Interviewer: The target is small ribosomal subunit protein uS17 from Leptonema illini.

Target sequence: MKERNKNLRIVQGRVVSDAMDKTRVILLETFYTHPKFRKIVKVSRRLKIHDERNESKKDDIVQAVETRPLSRQKRHRLFKIIQRGQI

Starting minibinder: SHREEFEGLSFDEQIRILRKALEFAERTGQEDAILIARSLIRQVREFKAIAAGRATEEIIRYQKANFALSFQAIMDVFRENGLEGEAARYLNQ

Here is the predicted structure of the unmutated complex.
Amino acid sequence: MKERNKNLRIVQGRVVSDAMDKTRVILLETFYTHPKFRKIVKVSRRLKIHDERNESKKDDIVQAVETRPLSRQKRHRLFKIIQRGQI
Amino acid sequence: SHREEFEGLSFDEQIRILRKALEFAERTGQEDAILIARSLIRQVREFKAIAAGRATEEIIRYQKANFALSFQAIMDVFRENGLEGEAARYLNQ
Repeated sequence: MKERNKNLRIVQGRVVSDAMDKTRVILLETFYTHPKFRKIVKVSRRLKIHDERNESKKDDIVQAVETRPLSRQKRHRLFKIIQRGQI
Repeated sequence: SHREEFEGLSFDEQIRILRKALEFAERTGQEDAILIARSLIRQVREFKAIAAGRATEEIIRYQKANFALSFQAIMDVFRENGLEGEAARYLNQ
């Protein structure tokens, strides 16, 4: 029974902090329509994600997937590291 | 990396290639690729709907670069499972 997880959203961002055990902060860039000027603007926000094995590092580009809340601030987990930032 | 190949696609071309990738992922049981492709189709559709006449060329170029990186993640799943050549042929039909 895997169908109920097929609608989970993937988000993508750059890791900006790897200082916490099993936790990463990623920078997401999203778009919204400005209510007065009706123009699309790009905004950044920070998102905490769970990284159980501490696999991702600062400057990596990662995908995170929605999960049950792991804490007040962690509602996503590391899904895939797309690009390593530090070689 | 094949990321640069996908940076020039229009929104409709992005949706079309994503649907082909999703179909291949479903036929081959590649659940991670299914998840990525479905999420990305929704995101491209949502962006296309709000971008009509309101997005600058800079924002559109940014979306195209992010699409290419996300699509490469799908191709990486296929590569990790020995399916990259077969996937590439399927996408070029």

Designer: All structures and binding effects here are computed, not measured.

Interviewer: Is Glu46Leu a predicted upgrade over the starting binder?

Designer: No, it's a sideways move, so we keep the original. This helix 3 position trades a salt bridge with target Arg9 for nonpolar contact with target Phe31. Hydrogen bonds to the target's backbone disappear while binder Asp32 pairs with target Lys80, so gains and losses may cancel.

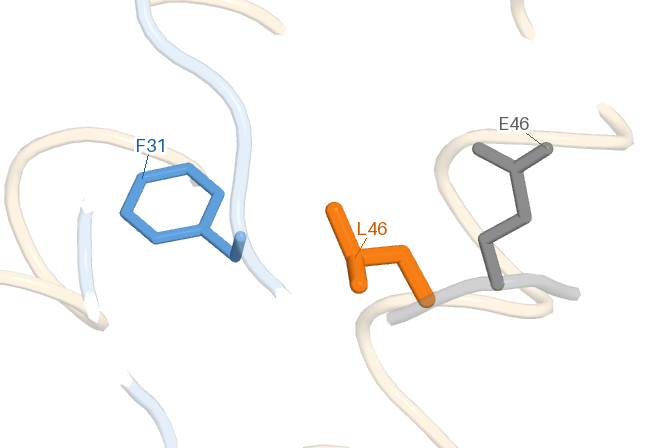
Glu46Leu near target Phe31, with the old side chain gray, the new one orange and target residues blue. The close-ups each come from a single predicted structure, whose polar contacts are dashed; a bond that most other predictions lack is treated as absent in the text.

Interviewer: Briefly, Phe47Asp and binding?

Designer: Predicted to impair it. Phe47, on helix 3, rests against target Phe31, whereas aspartate finds no steady partner. A small, charged side chain is probably a poor substitute beside that aromatic ring.

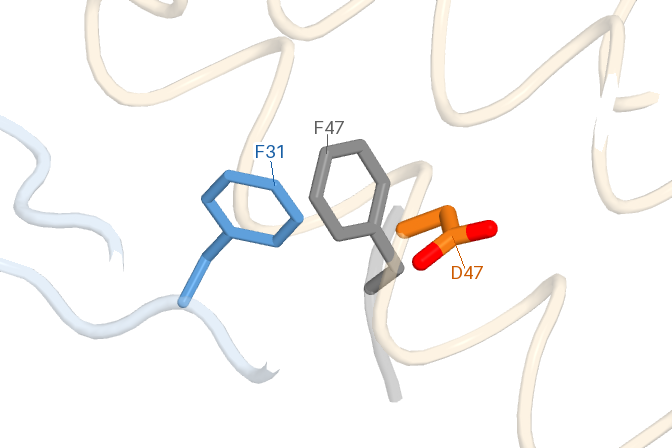
Phe47Asp with target Phe31.

Interviewer: If we make Arg54Tyr and Ile59Leu, do we lose affinity?

Designer: Yes, predicted affinity falls. At loop position 54, tyrosine avoids arginine's charge repulsion with target Arg38 but loses target Ile40. On helix 4, leucine keeps target Phe31 and Ile40 while exchanging Val41 for Lys42. Either mutation could be responsible.

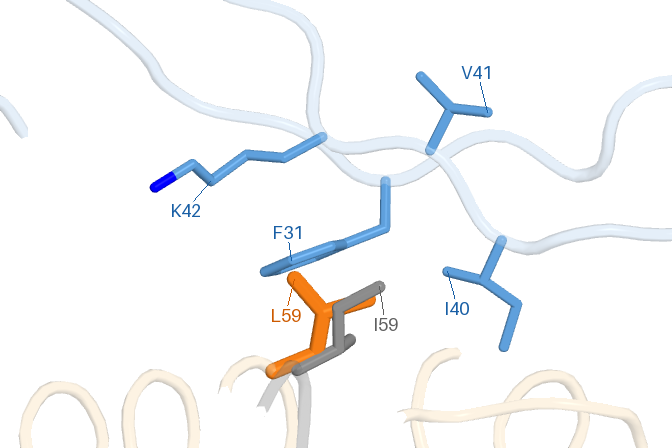
Ile59Leu with target Phe31, Ile40, Val41 and Lys42.

Interviewer: Is Ser39Asn an upgrade?

Designer: Yes, it's a predicted upgrade and becomes the working design. From helix 3, serine hydrogen-bonds to the backbone of target Ile10. Asparagine also bonds to the backbone of target Leu8 and lies against Arg9. Its amide can both donate and accept hydrogen bonds, which likely suits exposed backbone and outweighs losing binder Glu46's salt bridge.

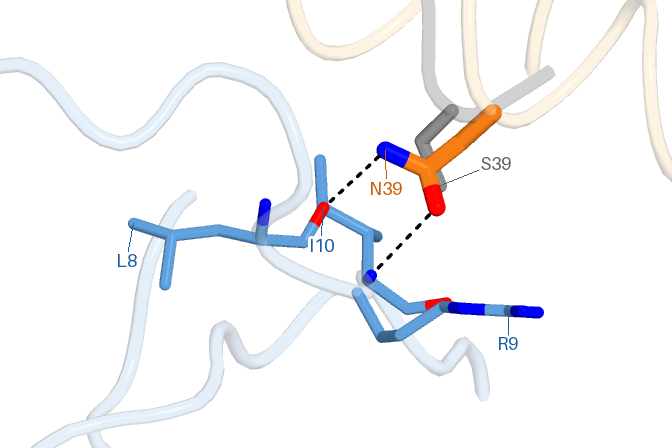
Ser39Asn with target Leu8, Arg9 and Ile10.

Interviewer: What do Arg54Trp and Ala55Ile do to binding?

Designer: They severely impair it in the prediction. The original loop residues only graze the target. Tryptophan now leans on target Arg38 and Lys39, and isoleucine on target Ile40. Those added contacts don't explain the drop, though the loop may tolerate bulk poorly.

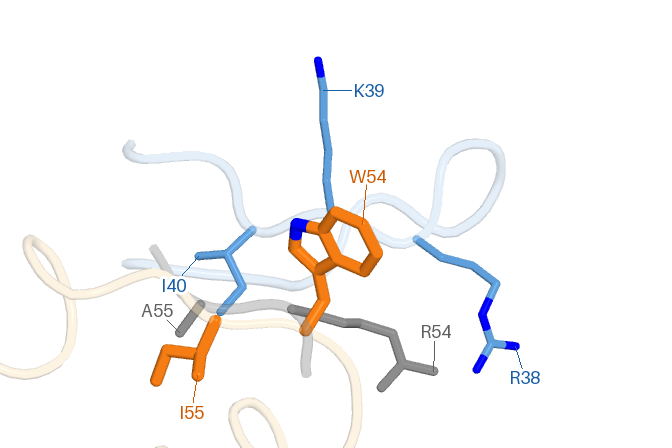
Arg54Trp and Ala55Ile with target Arg38, Lys39 and Ile40.

Interviewer: Do we lose affinity with Asp32Trp and Asn66Ser?

Designer: Yes, modelled affinity falls sharply. Asp32, on helix 3, touches target Phe79 and forms a salt bridge with Lys80; tryptophan retains only Phe79. On helix 4, serine preserves asparagine's hydrogen bond to target Gln12. That points toward position 32, without isolating it.

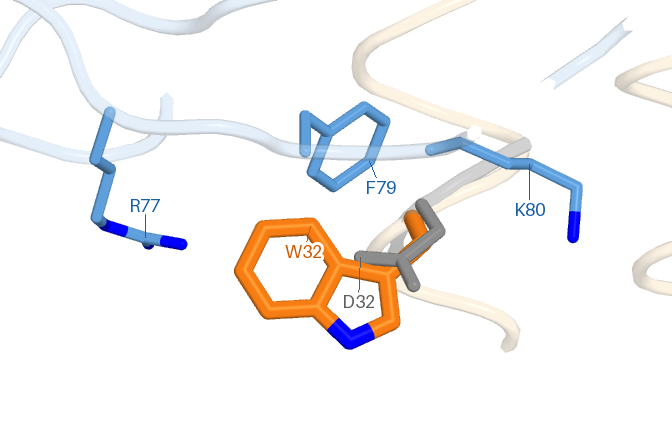
Asp32Trp with target Arg77, Phe79 and Lys80.

Interviewer: Are Ala49Arg and Ser70Ala an upgrade over the working design?

Designer: No, they're a predicted sideways move, and we leave them behind. Position 49, on helix 3, has no steady target contact either way. On helix 4, alanine gives up Ser70's hydrogen bond to target Gln12, suggesting that bond is dispensable.

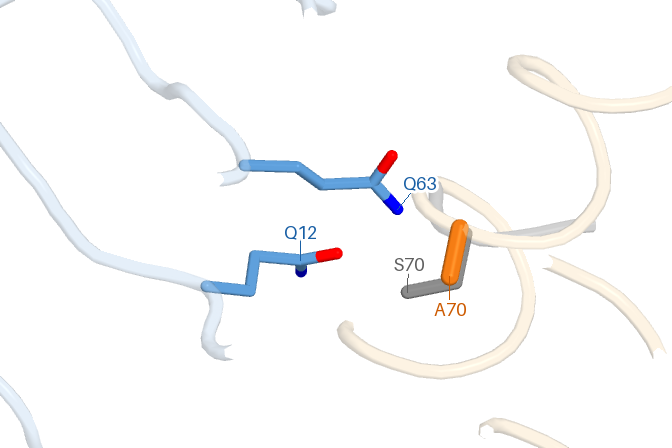
Ser70Ala with target Gln12 and Gln63.

Interviewer: Briefly, His2Tyr plus Glu31Asp?

Designer: They improve predicted binding, and both join the working design. Position 2, on helix 1, makes no steady contact before or after. On helix 3, Glu31 brushes target Arg4, and aspartate loses even that. Elsewhere, binder Ile50 and Gln63 settle against target Phe31, and binder Asn66's bond to target Gln12 now involves backbone. The benefit may be indirect, and neither mutation can take sole credit.

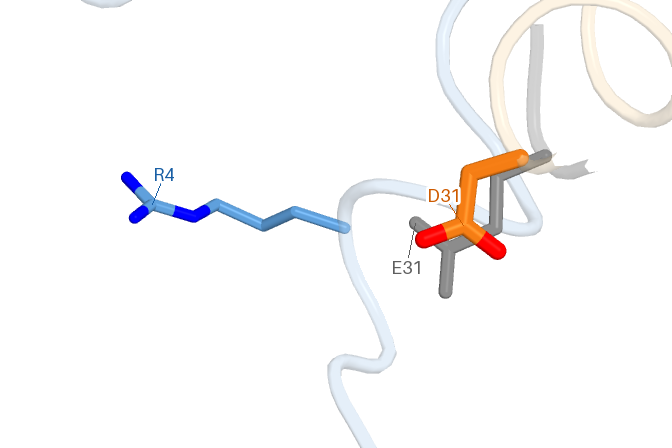
Glu31Asp with target Arg4.

Interviewer: If we make Gln43Lys, do we lose affinity?

Designer: No, predicted affinity is kept, but without a gain we retain glutamine. Both side chains reach from helix 3 to hydrogen-bond with the backbone of target Ile10, so a long donor may be all this position needs.

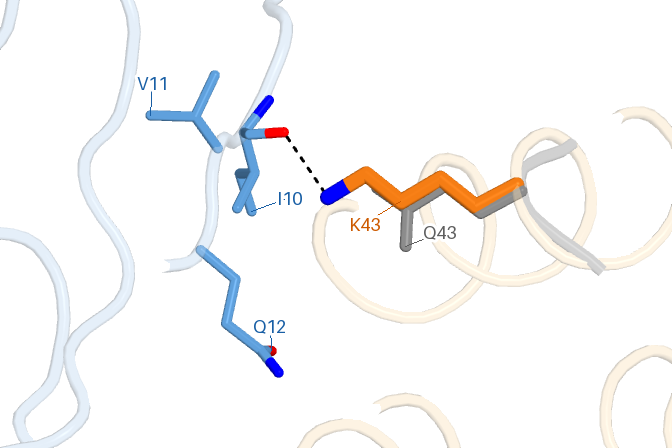
Gln43Lys with target Ile10, Val11 and Gln12.

Interviewer: Is Ala49Glu an upgrade?

Designer: No, it's a predicted downgrade. Neither residue steadily touches the target, so the cause is unclear. Helix 4 contacts do shift: binder Gln63 leaves target Phe31, and binder Ser70 switches its hydrogen bond from target Gln63 to Gln12.

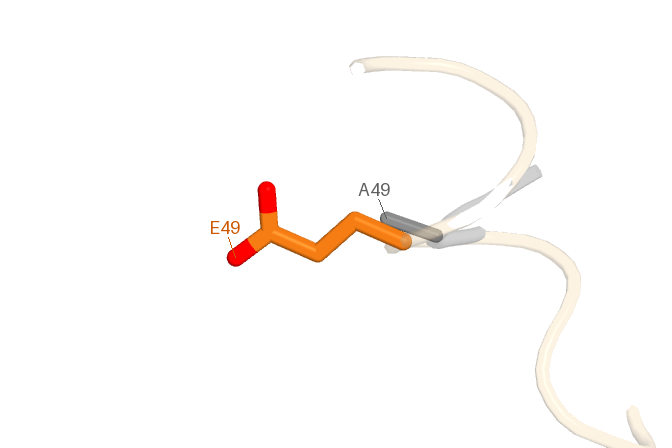
Ala49Glu, with no target residue near enough to draw.

Interviewer: And Ile17Thr's effect on binding?

Designer: It's expected to impair it. This helix 2 position has no steady target contact with either residue, yet the same helix 4 contacts shift. A smaller, more polar side chain might weaken the binder's internal support.

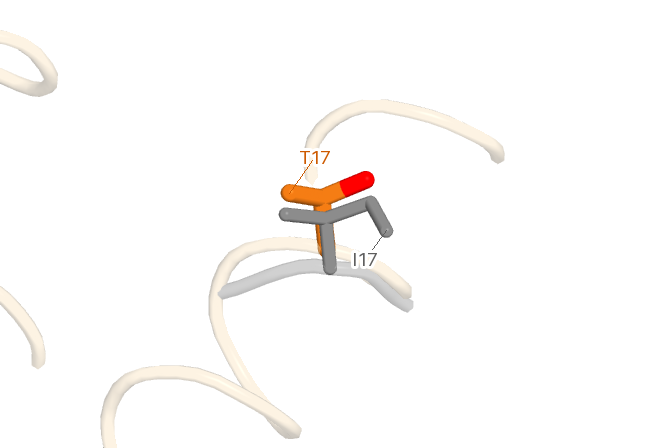
Ile17Thr, with no target residue close enough to show.

Interviewer: Does Asp32Gly cost us affinity?

Designer: Yes, computed affinity drops steeply. Glycine loses the salt bridge to target Lys80 and hardly reaches Phe79, while binder Ile36 also slips off that lysine. As with tryptophan, the missing negative charge is a plausible cause, and glycine may loosen the helix too.

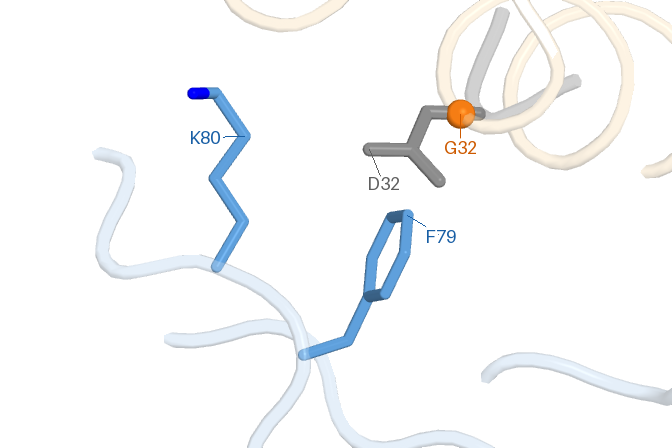
Asp32Gly with target Phe79 and Lys80.

Interviewer: Is Glu7Met an upgrade?

Designer: No, the prediction is a sideways move, so glutamate stays. Neither residue holds a target contact from helix 1, and the interface is unchanged.

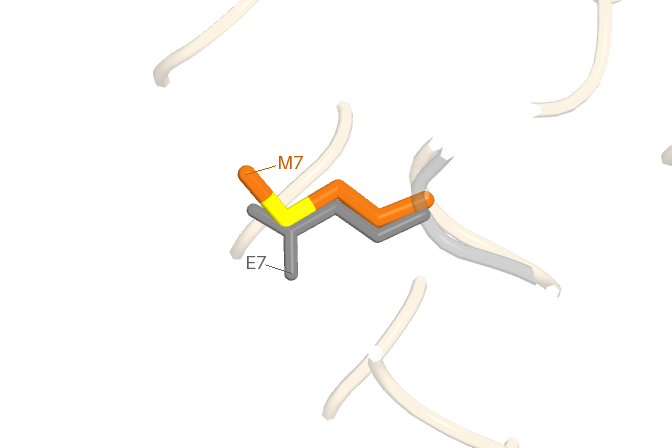
Glu7Met, with no target residue nearby to draw.

Interviewer: Briefly, Ile36Tyr with Arg38Gly?

Designer: They greatly impair predicted binding. Tyrosine keeps isoleucine's contacts with target Phe79 and Lys80, adds Ile10 and hydrogen-bonds to target Gln63. Glycine removes a glancing contact with target Lys6, and binder Asp32 stops nestling against target Lys80. The ring may crowd the site, or glycine may destabilize helix 3, which carries both mutations.

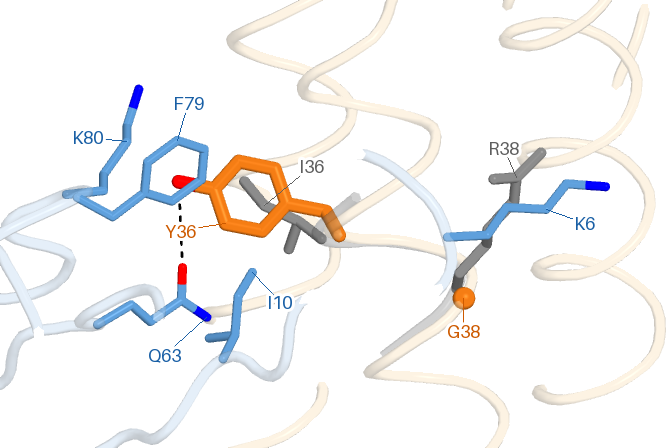
Ile36Tyr and Arg38Gly with target Lys6, Ile10, Gln63, Phe79 and Lys80.

Interviewer: If we combine Gln43Lys and Ser70Gly, do we lose affinity?

Designer: No, modelled affinity holds, though neither is adopted. Lysine again keeps the bond to target Ile10's backbone, while glycine drops serine's bond to target Gln63. Binder Asp32 loses its salt bridge with target Lys80, but binder Glu80 forms one instead, perhaps compensating.

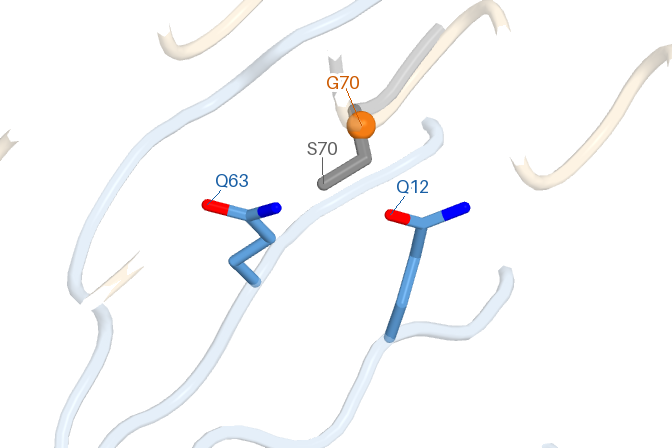
Ser70Gly with target Gln12 and Gln63.

Interviewer: Do Ile59Met and Tyr62Phe make an upgrade?

Designer: No, a predicted downgrade. Methionine keeps isoleucine's contacts with target Phe31 and Ile40. Phenylalanine, also on helix 4, still touches target Phe31 but lacks the hydroxyl that bonds to target Glu29. That lost bond may matter, though methionine's flexibility could contribute.

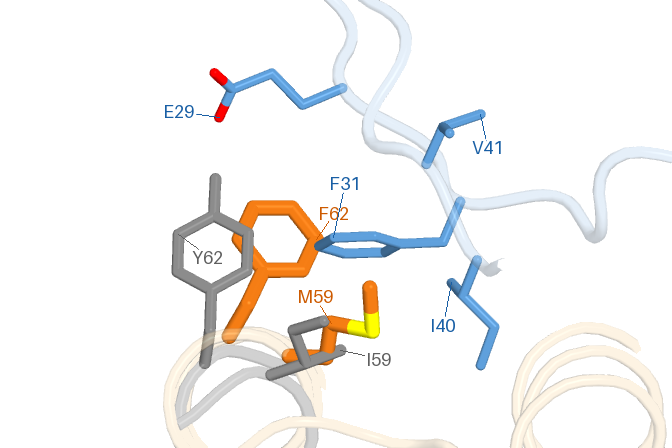
Tyr62Phe and Ile59Met with target Glu29, Phe31, Ile40 and Val41.

Interviewer: What about Arg3Gln and Asn66Gln for binding?

Designer: They're predicted to impair it. On helix 1, position 3 loses a faint contact with target Gln83. At position 66, the longer glutamine only skims target Gln12, and the backbone hydrogen bond disappears. Poorer geometry there is plausible, but the mutations aren't separated.

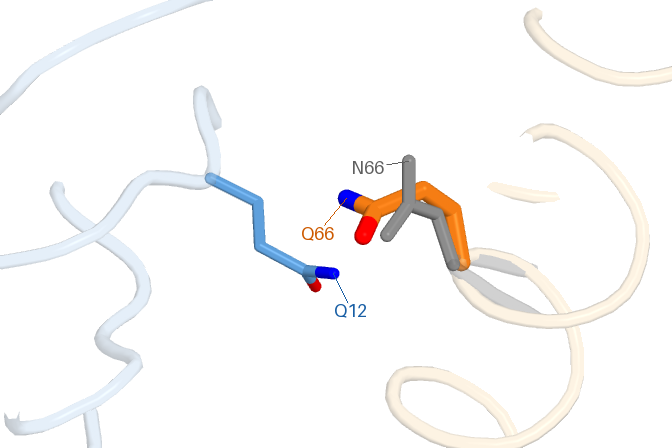
Asn66Gln with target Gln12.

Interviewer: Which design comes out best overall?

Designer: The one carrying His2Tyr, Glu31Asp and Ser39Asn. Its predicted binding is far better than the starting binder's, and its interface is confidently modelled.

Final sequence: SYREEFEGLSFDEQIRILRKALEFAERTGQDDAILIARNLIRQVREFKAIAAGRATEEIIRYQKANFALSFQAIMDVFRENGLEGEAARYLNQ

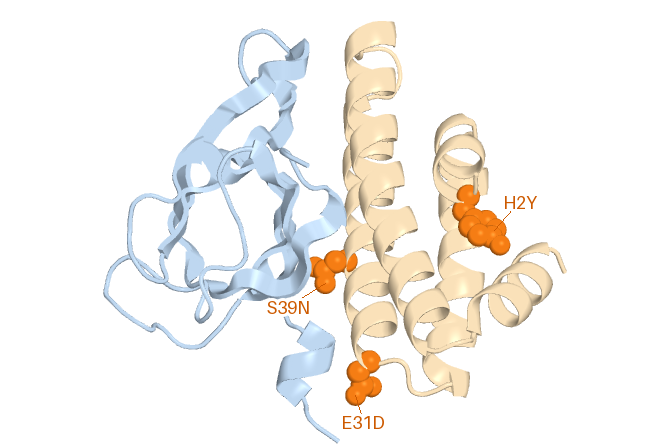
The final complex, with the target pale blue, the binder pale orange and side chains that differ from the start as orange spheres.

Interviewer: So what does this target want from a binder?

Designer: The predictions favor an interface carried by helices 3 and 4. Binder Asn39 supplies an amide for the backbone of target Leu8 and Ile10, supported by glutamine or lysine at 43. Binder Asp32 offers negative charge to target Lys80, with nonpolar Leu35 and Ile36 covering target Phe79.

Around target Phe31, they favor hydrophobic side chains at binder positions 47, 50 and 59. Binder Tyr62, bonding to target Glu29, and Asn66, bonding to target Gln12, look worth keeping, though both were changed only alongside other mutations. Binder position 70 tolerates losing its hydroxyl.

The predictions argue against aspartate at binder position 47, glycine at 32 and, less certainly, bulky replacements at 32, 36, 54 and 55. They also disfavor Ile17Thr and Ala49Glu, so even positions without target contacts need care.